# Side-chain substitutions in an antibody against a phage head completion adaptor

The starting design was an antibody Fv directed at a head completion adaptor from an unclassified Caudoviricetes phage.

Target, possibly a single domain: MKEYQIDRDTAESEFEQICETMGVEVDEDIMAKDDREDFAKHRERIIKSIMTGVVTVESGVPSVVCSDGETVVFREPTGGALLQPMKKGEDELNRIYKIAGSLTGGTAKLNKRPMKDYRPMMSLTSLFISM

Starting heavy and light chains: VH: EVQLQESGPSLVKPSQTLSLTCSVTGDSVTNKAWSWIRKFPGNKLEYMGYISINGRTYYHPSLKSRISITRDTSKNQYYLQLNSVTTEDTATYYCASGSPYVWGAGTTVTVSS VL: DIVLTQSPATLSVTPGDSVSLSCRASQSVDDVLHWYQQKSHESPRLLIKYASTLESGIPSRFSGSGSGTDFTLSINSVETEDFGMYFCQQHYSLHRTFGGGTKLEIK

This is the structural model for those sequences.
């Protein structure tokens, strides 16, 4: 049974604010077909997270509400945060995790949380990287 | 509880502009996205568009050149404007909030000479 | 655009019959599909949300199933108050679409 706190039209509106504020390109006309499909998957995950209240949005700035009731606010992305080079032997998931740490004030905040708390943070980080 | 009530003319002449008002009670027009949906004779439903919490709009591609959705926060209302109507725009017009949608009562508009 | 094809267009039944209404999407809409009922001169009423969740206050004789592209609304033992139009609606894509409807009428 799915119980949502925010209707989907409103969650779409908040997702658009995130993209505008965080510099995520959403112009589908300039995306290749594979990029449009990837964007749609990230969009769907984030919209559902907003609908459940796991992601909250204040003036386009997303936060994740963790299982203990604490919130983790995402910083506005910078080139240095997003363009970290891939080290030899580093898998993509570990790279995404490091970027999530830099966007949220450090991996120490992520390391201490159960998996269910950091998954939404990884979804937001993946959205920001995919642009 | 959110309540939605449409108002406007029941008859519009071809080539004129159709203007409708949705009065919202039980929430602020700035707290949610608000939609217009219409039902044609023959029971076909068409999603027309919404106005978002930040005032941006989304419109059905087939209506994009003719449609405008606006709001007035002081009156807690939002509006539909459809330009250059033809008899094919004859429909029952609903304001709505969702998805899934909660629908207003609907207002029937006939486009006729 | 995602096209929703409802079948049959008209279904004539006697009260007490059990029926199934089909909604097929041209591409996957996951579970983001809703069913509405609309009787003459009334606003649409939500019956089933997210493919299979019964809306509060809707009789248990209504049920929904499916995911992806094929969805079914079932009415177990149709009552006289159930006659009217039934629509499916997807909101998986930005461009929301409705099915063409199934008219449930008395035989």
């Amino acid at each position: 049974m799915k119980e949502y706190q925010i209707d989907r039209d409103t969650a779409e509106s908040e997702f658009e604010q995130i993209c505008e504020t965080m510099g995520v390109e959403v112009d589908e006309d300039i995306m290749a077909k594979d990029d449009r499909e990837d964007f749609a998957k990230h969009r769907e995950r984030i919209i559902k997270s907003i609908m459940t209240g796991v992601v909250t949005v204040e003036s386009g700035v997303p936060s994740v509400v963790c299982s203990d009731g604490e919130t983790v606010v995402f910083r506005e992305p910078t080139g240095g945060a997003l363009l970290q080079p891939m080290k030899k032997g580093e898998d993509e998931l570990n790279r995404i995790y490091k970027i999530a740490g830099s966007l949220t004030g450090g991996t120490a905040k992520l390391n201490k949380r159960p998996m269910k708390d950091y998954r939404p943070m990884m979804s937001l980080t993946s959205l920001f990287i995919s642009m | 509880e959110v309540q939605l009530q449409e108002s406007g003319p029941s008859l519009v002449k071809p080539s004129q502009t159709l203007s409708l008002t949705c009065s919202v009670t039980g929430d602020s027009v700035t707290n949610k996205a608000w939609s217009w949906i219409r039902k044609f004779p023959g029971n076909k439903l068409e999603y027309m568009g919404y106005i978002s919490i930040n005032g941006r709009t989304y419109y059905h591609p087939s209506l994009k050149s003719r449609i405008s959705i606006t709001r007035d926060t002081s009156k807690n209302q939002y509006y539909l404007q459809l330009n250059s109507v033809t008899t094919e725009d004859t429909a029952t017009y609903y304001c709505a909030s969702g998805s899934p949608y909660v629908w207003g009562a609907g207002t029937t508009v006939t486009v006729s000479s | 655009d995602i096209v929703l094809t409802q079948s049959p267009a008209t279904l004539s039944v006697t009260p007490g019959d059990s029926v199934s209404l089909s909604c097929r999407a041209s591409q996957s809409v996951d579970d983001v599909l809703h069913w509405y009922q609309q009787k003459s001169h009334e606003s649409p009423r939500l019956l089933i949300k997210y493919a299979s969740t019964l809306e509060s206050g809707i009789p248990s004789r209504f049920s929904g199933s499916g995911s992806g592209t094929d969805f079914t609304l079932s009415i177990n033992s149709v009552e006289t108050e159930d006659f009217g139009m039934y629509f499916c609606q997807q909101h998986y894509s930005l461009h929301r679409t409705f099915g063409g409807g199934t008219k449930l009428e008395i035989k």

Numbering is sequential along each chain. All structures and binding effects were computed, and none has been tested experimentally.

The Fv sat on a mostly helical surface. Heavy-chain loops followed target residues R8 to Q17, while light H91 and R96 met target D9 and E12. Light D30 and D31 formed salt bridges with target K48, and light Y50 and Y92 lay against target M51 and E44, respectively. Each mutant was compared with the baseline, the best design up to that point.

## 1. Heavy S99→R/light H91→K

This mutant was predicted to bind worse. Heavy S99 in CDR-H3 and light H91 in CDR-L3 had both hydrogen-bonded to target R8 through their backbones. Added positive charge may have repelled that arginine, but the mutant's placement was unreliable and neither substitution was isolated.

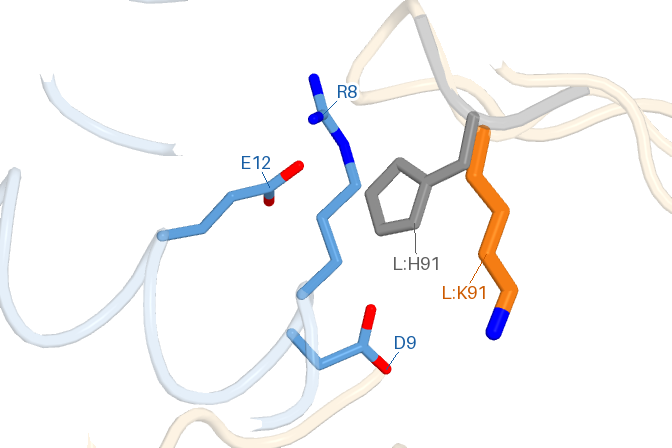
Light H91→K is overlaid on the earlier pose near target R8, D9 and E12, with the old side chain gray, the new one orange and target residues blue. Only one of the repeated predictions is pictured each time, with dashes for its possible hydrogen bonds; only those that persist from model to model count as bonds in the text.

## 2. Heavy G98→D/light R96→G

Predicted binding was again worse. Light R96 had formed salt bridges with target D9 and E12, while heavy G98 grazed target D7 and D9. Removing a positive charge and adding a negative one plausibly disfavored this acidic patch, although no dependable pose emerged.

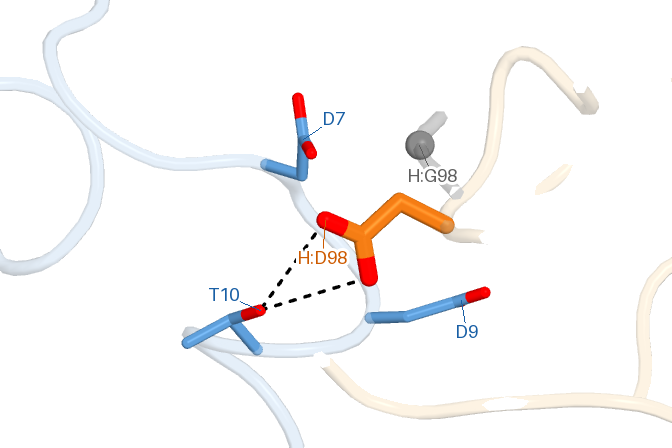
Heavy G98→D is shown with target D7, D9 and T10.

## 3. Light V32→F

Phenylalanine at this CDR-L1 position was predicted to bind worse. The valine had rested against target R8. With the mutant's orientation uncertain, the contacts offered no explanation.

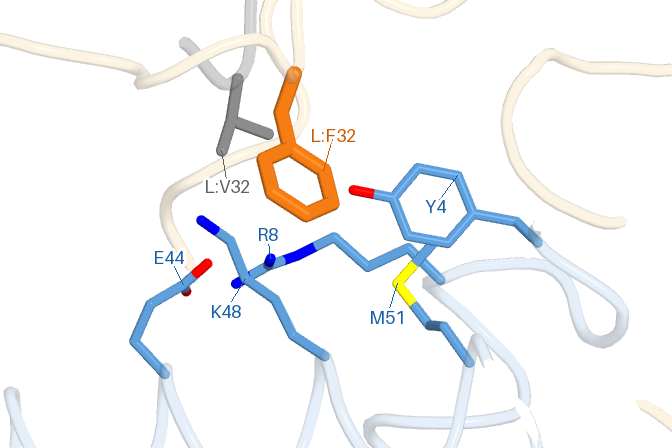
Light V32→F is shown among target Y4, R8, E44, K48 and M51.

## 4. Light H91→E

This mutant was predicted to bind far better and became the baseline. Histidine had packed against target R8, D9 and E12, hydrogen-bonding to each. Glutamate kept the backbone bond and packing with R8 and added a salt bridge to it, which apparently outweighed the nearby negative charge of target E12. The interface also shifted, pairing heavy K64 with target D29.

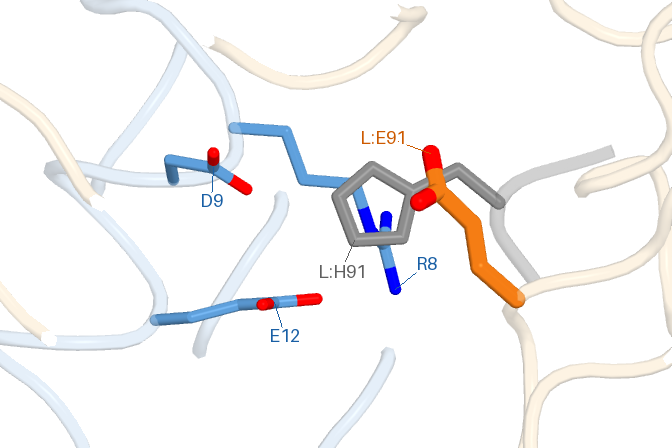
Light H91→E is shown beside target R8, D9 and E12.

## 5. Light Y92→W

Predicted binding hardly changed, so tyrosine stayed. Both CDR-L3 rings lay against target A40 and E44, with a backbone hydrogen bond to target R43. Tryptophan also reached target K41, without evident benefit.

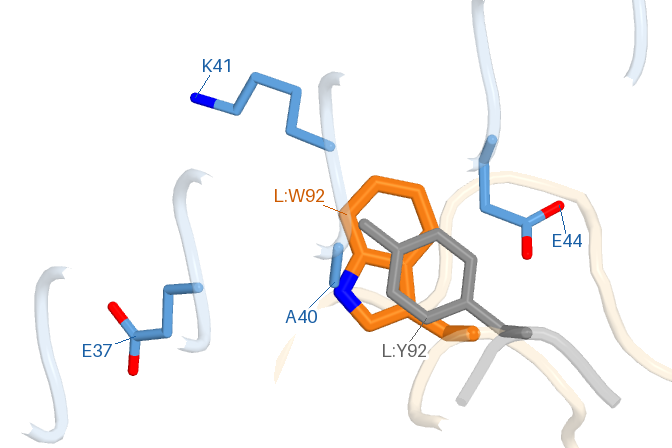
Light Y92→W is shown with target E37, A40, K41 and E44.

## 6. Light D31→G

The glycine mutant was predicted to bind far worse. The CDR-L1 aspartate had formed salt bridges with target K2 and K48, whereas glycine made no lasting contact. Those attractions apparently mattered more than any repulsion from target E44.

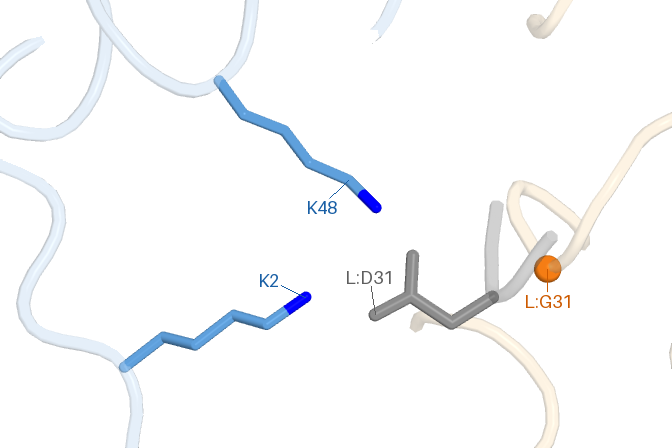
Light D31→G is shown near target K2 and K48.

## 7. Light Y92→R

Arginine here was predicted to bind worse. It still packed against target E44 and hydrogen-bonded to the backbone of target A40, but lost the packing on A40 and the bond to target R43. Since tryptophan was tolerated, a broad aromatic face probably suited this helix better than a flexible, charged chain.

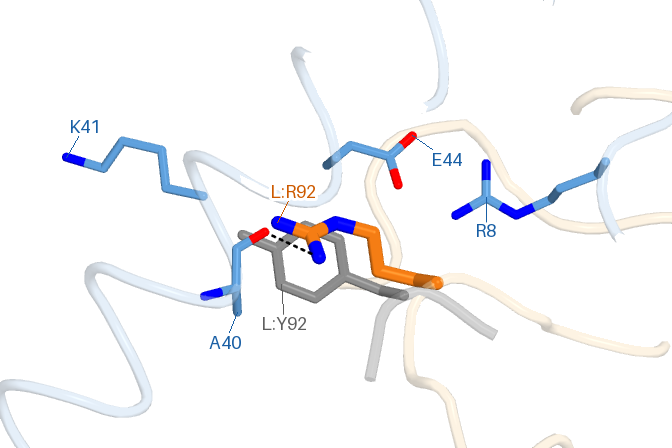
Light Y92→R is shown with target R8, A40, K41 and E44.

## 8. Heavy G98→P/light Y50→H

This pair was predicted to bind about equally well and was not kept. Proline, which has no backbone NH, lost heavy G98's hydrogen bond to target D9. In CDR-L2, histidine gave up light Y50's packing against target Y4, K48 and M51. New contacts from heavy R56 and Y58 to target E16 may have compensated.

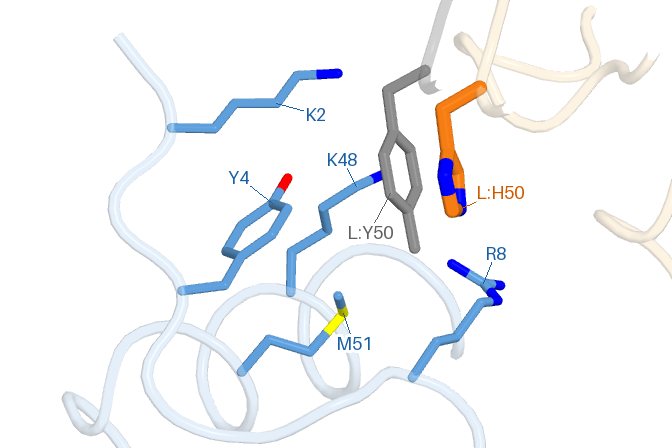
Light Y50→H is shown among target K2, Y4, R8, K48 and M51.

## 9. Light R96→K

Lysine left predicted binding essentially unchanged, and arginine was retained. The salt bridge to target E12 faded to a glancing contact, but the position also escaped the like charge of target R43. These effects may have cancelled.

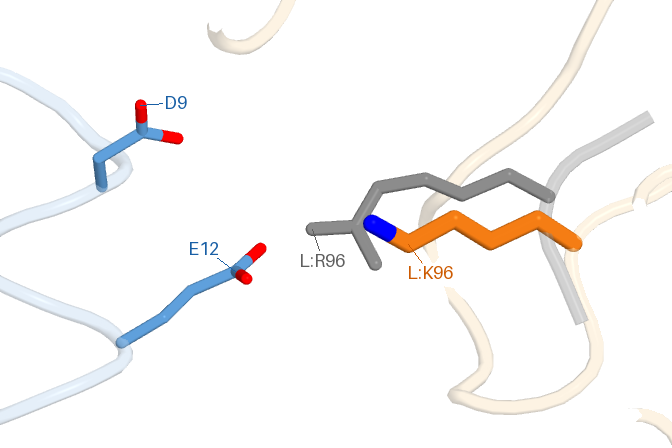
Light R96→K is shown near target D9 and E12.

## 10. Heavy I53→Q/light V32→N

Together, these substitutions were predicted to bind worse. Heavy I53 in CDR-H2 had packed against target S13, and light V32 against target E44. Glutamine instead hydrogen-bonded to target S13 and E14, and asparagine to target R8, E44 and K48. Polar groups must shed water to form such bonds, so the exchange may not have repaid the lost packing.

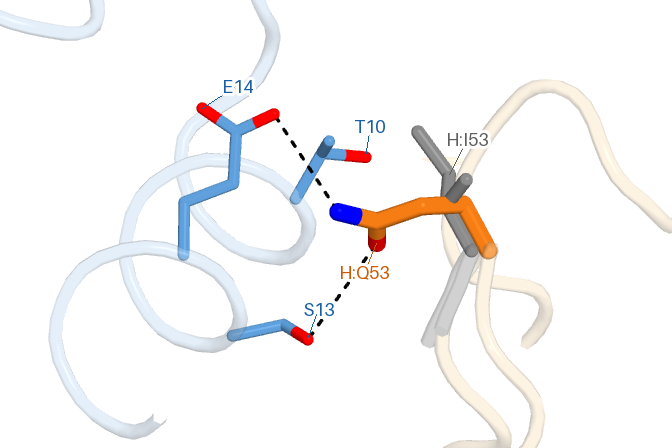
Heavy I53→Q is shown near target T10, S13 and E14, with the old binder overlaid on the new pose.

## 11. Light D31→S

Serine, too, was predicted to bind worse. Like glycine, it lost the salt bridges to target K2 and K48 and found no stable partner. A small polar side chain apparently could not replace the negative charge.

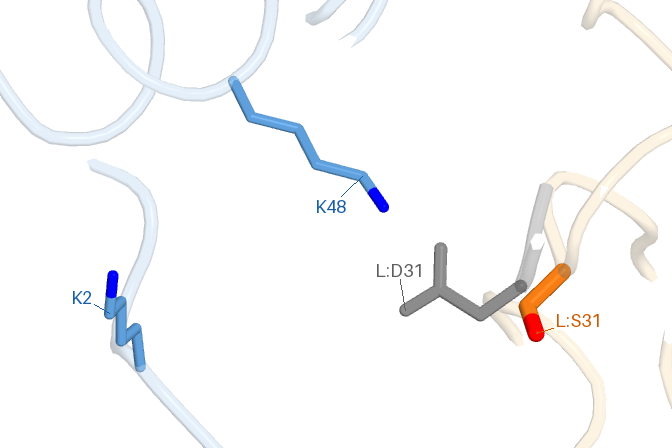
Light D31→S is shown near target K2 and K48.

## 12. Heavy N31→S/light L94→M

Predicted binding stayed about level, and the baseline stood. Heavy N31 in CDR-H1 had only brushed target T10, so serine had little to lose. In CDR-L3, methionine kept leucine's packing against target R43 while exchanging target E28 for E12 and E16.

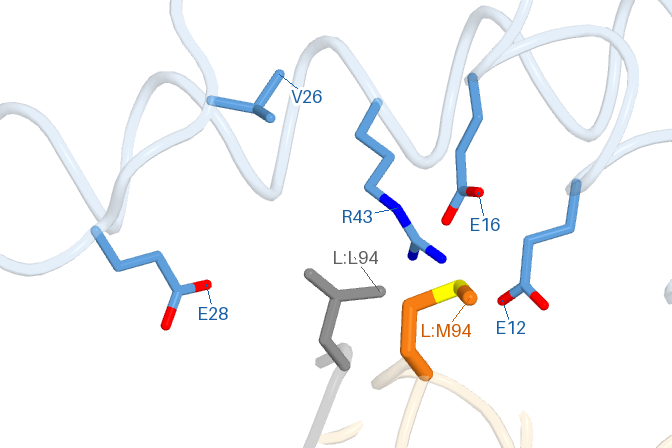
Light L94→M is shown among target E12, E16, V26, E28 and R43.

## 13. Light L94→G

This mutant was predicted to bind much like the baseline and was not adopted. Leucine's packing against target E28 and R43 dwindled to a faint touch on E28, suggesting that this side chain contributed little.

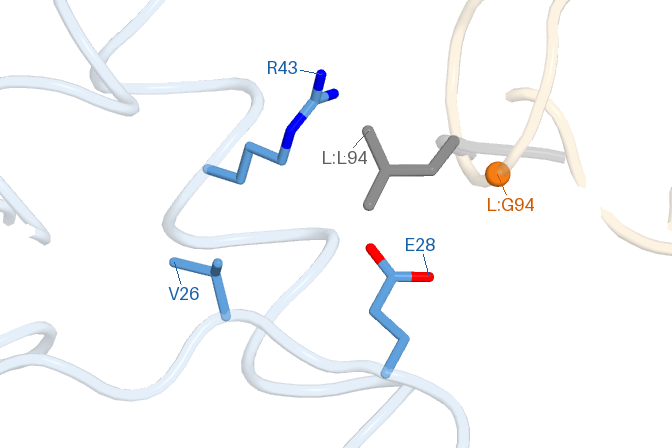
Light L94→G is shown with target V26, E28 and R43.

## 14. Light E91→S/light L94→Y

The double mutant was predicted to bind worse. Serine kept the backbone bond to target R8 but lost the salt bridge and packing. Tyrosine lay against target E12 and R43. Given the earlier tolerance at light 94, losing glutamate was the likelier cause, though it was not isolated here.

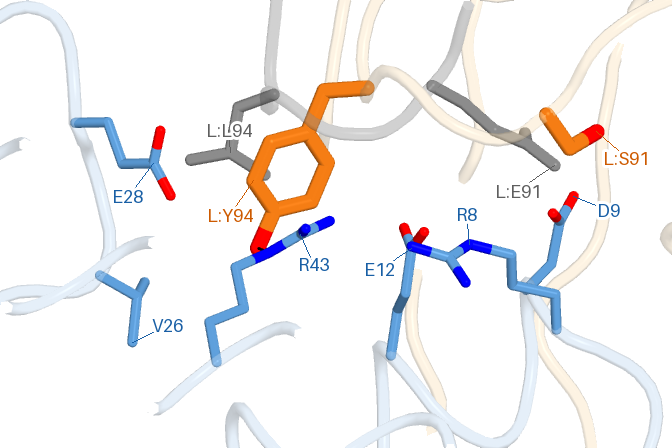
Light E91→S/light L94→Y is shown with target R8, D9, E12, V26, E28 and R43.

## 15. Heavy S52→T/light S93→G

This mutant was predicted to bind better and became the baseline. In CDR-H2, threonine preserved serine's hydrogen bond to target E16 and added packing, plausibly through its extra methyl group. Heavy R56 and Y58 also engaged E16 as heavy Y50 released it. Light S93 had lacked a persistent contact, and glycine merely grazed target R43, though it may have let CDR-L3 relax. Neither substitution could be credited alone.

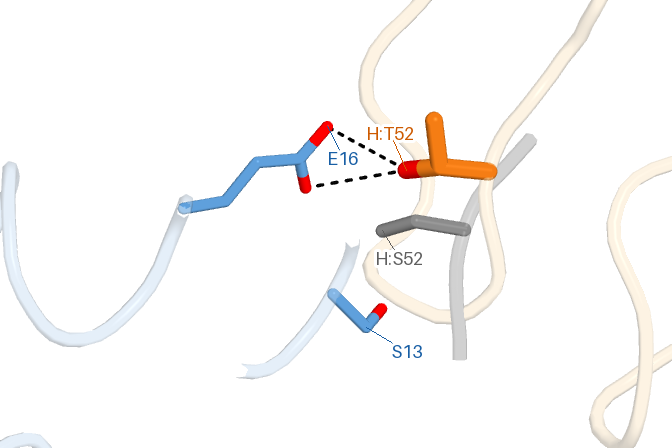
Heavy S52→T is shown beside target S13 and E16.

## 16. Heavy G98→S/heavy S99→N

No clear change in binding was predicted, so neither substitution was kept. Both original CDR-H3 residues had only skimmed target D9. The new serine hydrogen-bonded to D9 and asparagine packed against target D7, but heavy N54 lost its bond to target Q17.

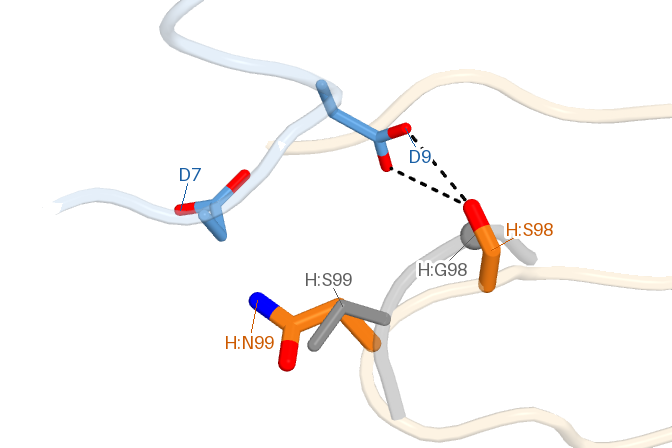
Heavy G98→S/heavy S99→N is shown with target D7 and D9.

## 17. Heavy G98→S/light V32→F

Predicted binding was comparable, and the baseline remained. Serine again bonded to target D9, while phenylalanine extended valine's packing from target E44 to K48 and M51. Phenylalanine alone had fared worse in the starting design, so its effect seemed to depend on the surrounding sequence.

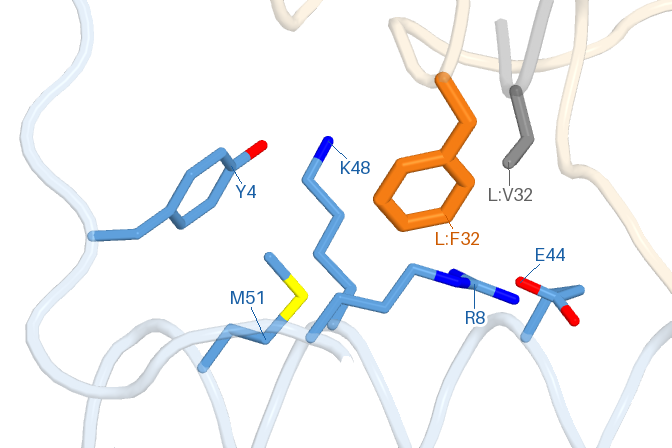
Light V32→F is shown among target Y4, R8, E44, K48 and M51.

## The final design and the target's preferences

The best design carried heavy S52→T/light H91→E/light S93→G. It was predicted to bind far better than the start, with moderate confidence in the modeled interface.

Final sequences: VH: EVQLQESGPSLVKPSQTLSLTCSVTGDSVTNKAWSWIRKFPGNKLEYMGYITINGRTYYHPSLKSRISITRDTSKNQYYLQLNSVTTEDTATYYCASGSPYVWGAGTTVTVSS VL: DIVLTQSPATLSVTPGDSVSLSCRASQSVDDVLHWYQQKSHESPRLLIKYASTLESGIPSRFSGSGSGTDFTLSINSVETEDFGMYFCQQEYGLHRTFGGGTKLEIK

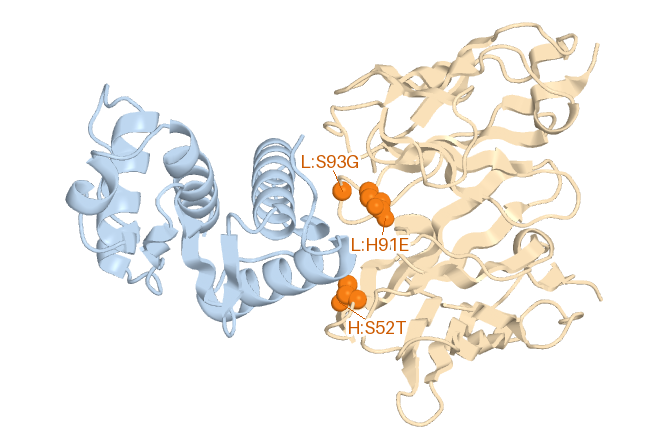
The final complex is shown with the target pale blue, the binder pale orange and the substituted side chains as orange spheres.

The predictions most clearly favored acidic residues at light 91, beside target R8, and light 31, facing target K48. The final model retained light E91's backbone bond to R8 but not its salt bridge, so charge pairing remained a tentative explanation. The models also favored an aromatic ring at light 92, against target A40 and E44, and threonine at heavy 52, against target E16, together with glycine at light 93. Light 94 was permissive, and light 96 accepted either arginine or lysine near target E12.

The predictions argued against removing the charge at light 31, placing arginine at light 92, or making heavy 53 and light 32 polar together. Extra contacts alone were a poor guide: this target appeared to reward well-placed acidic groups supported by packing along its helices.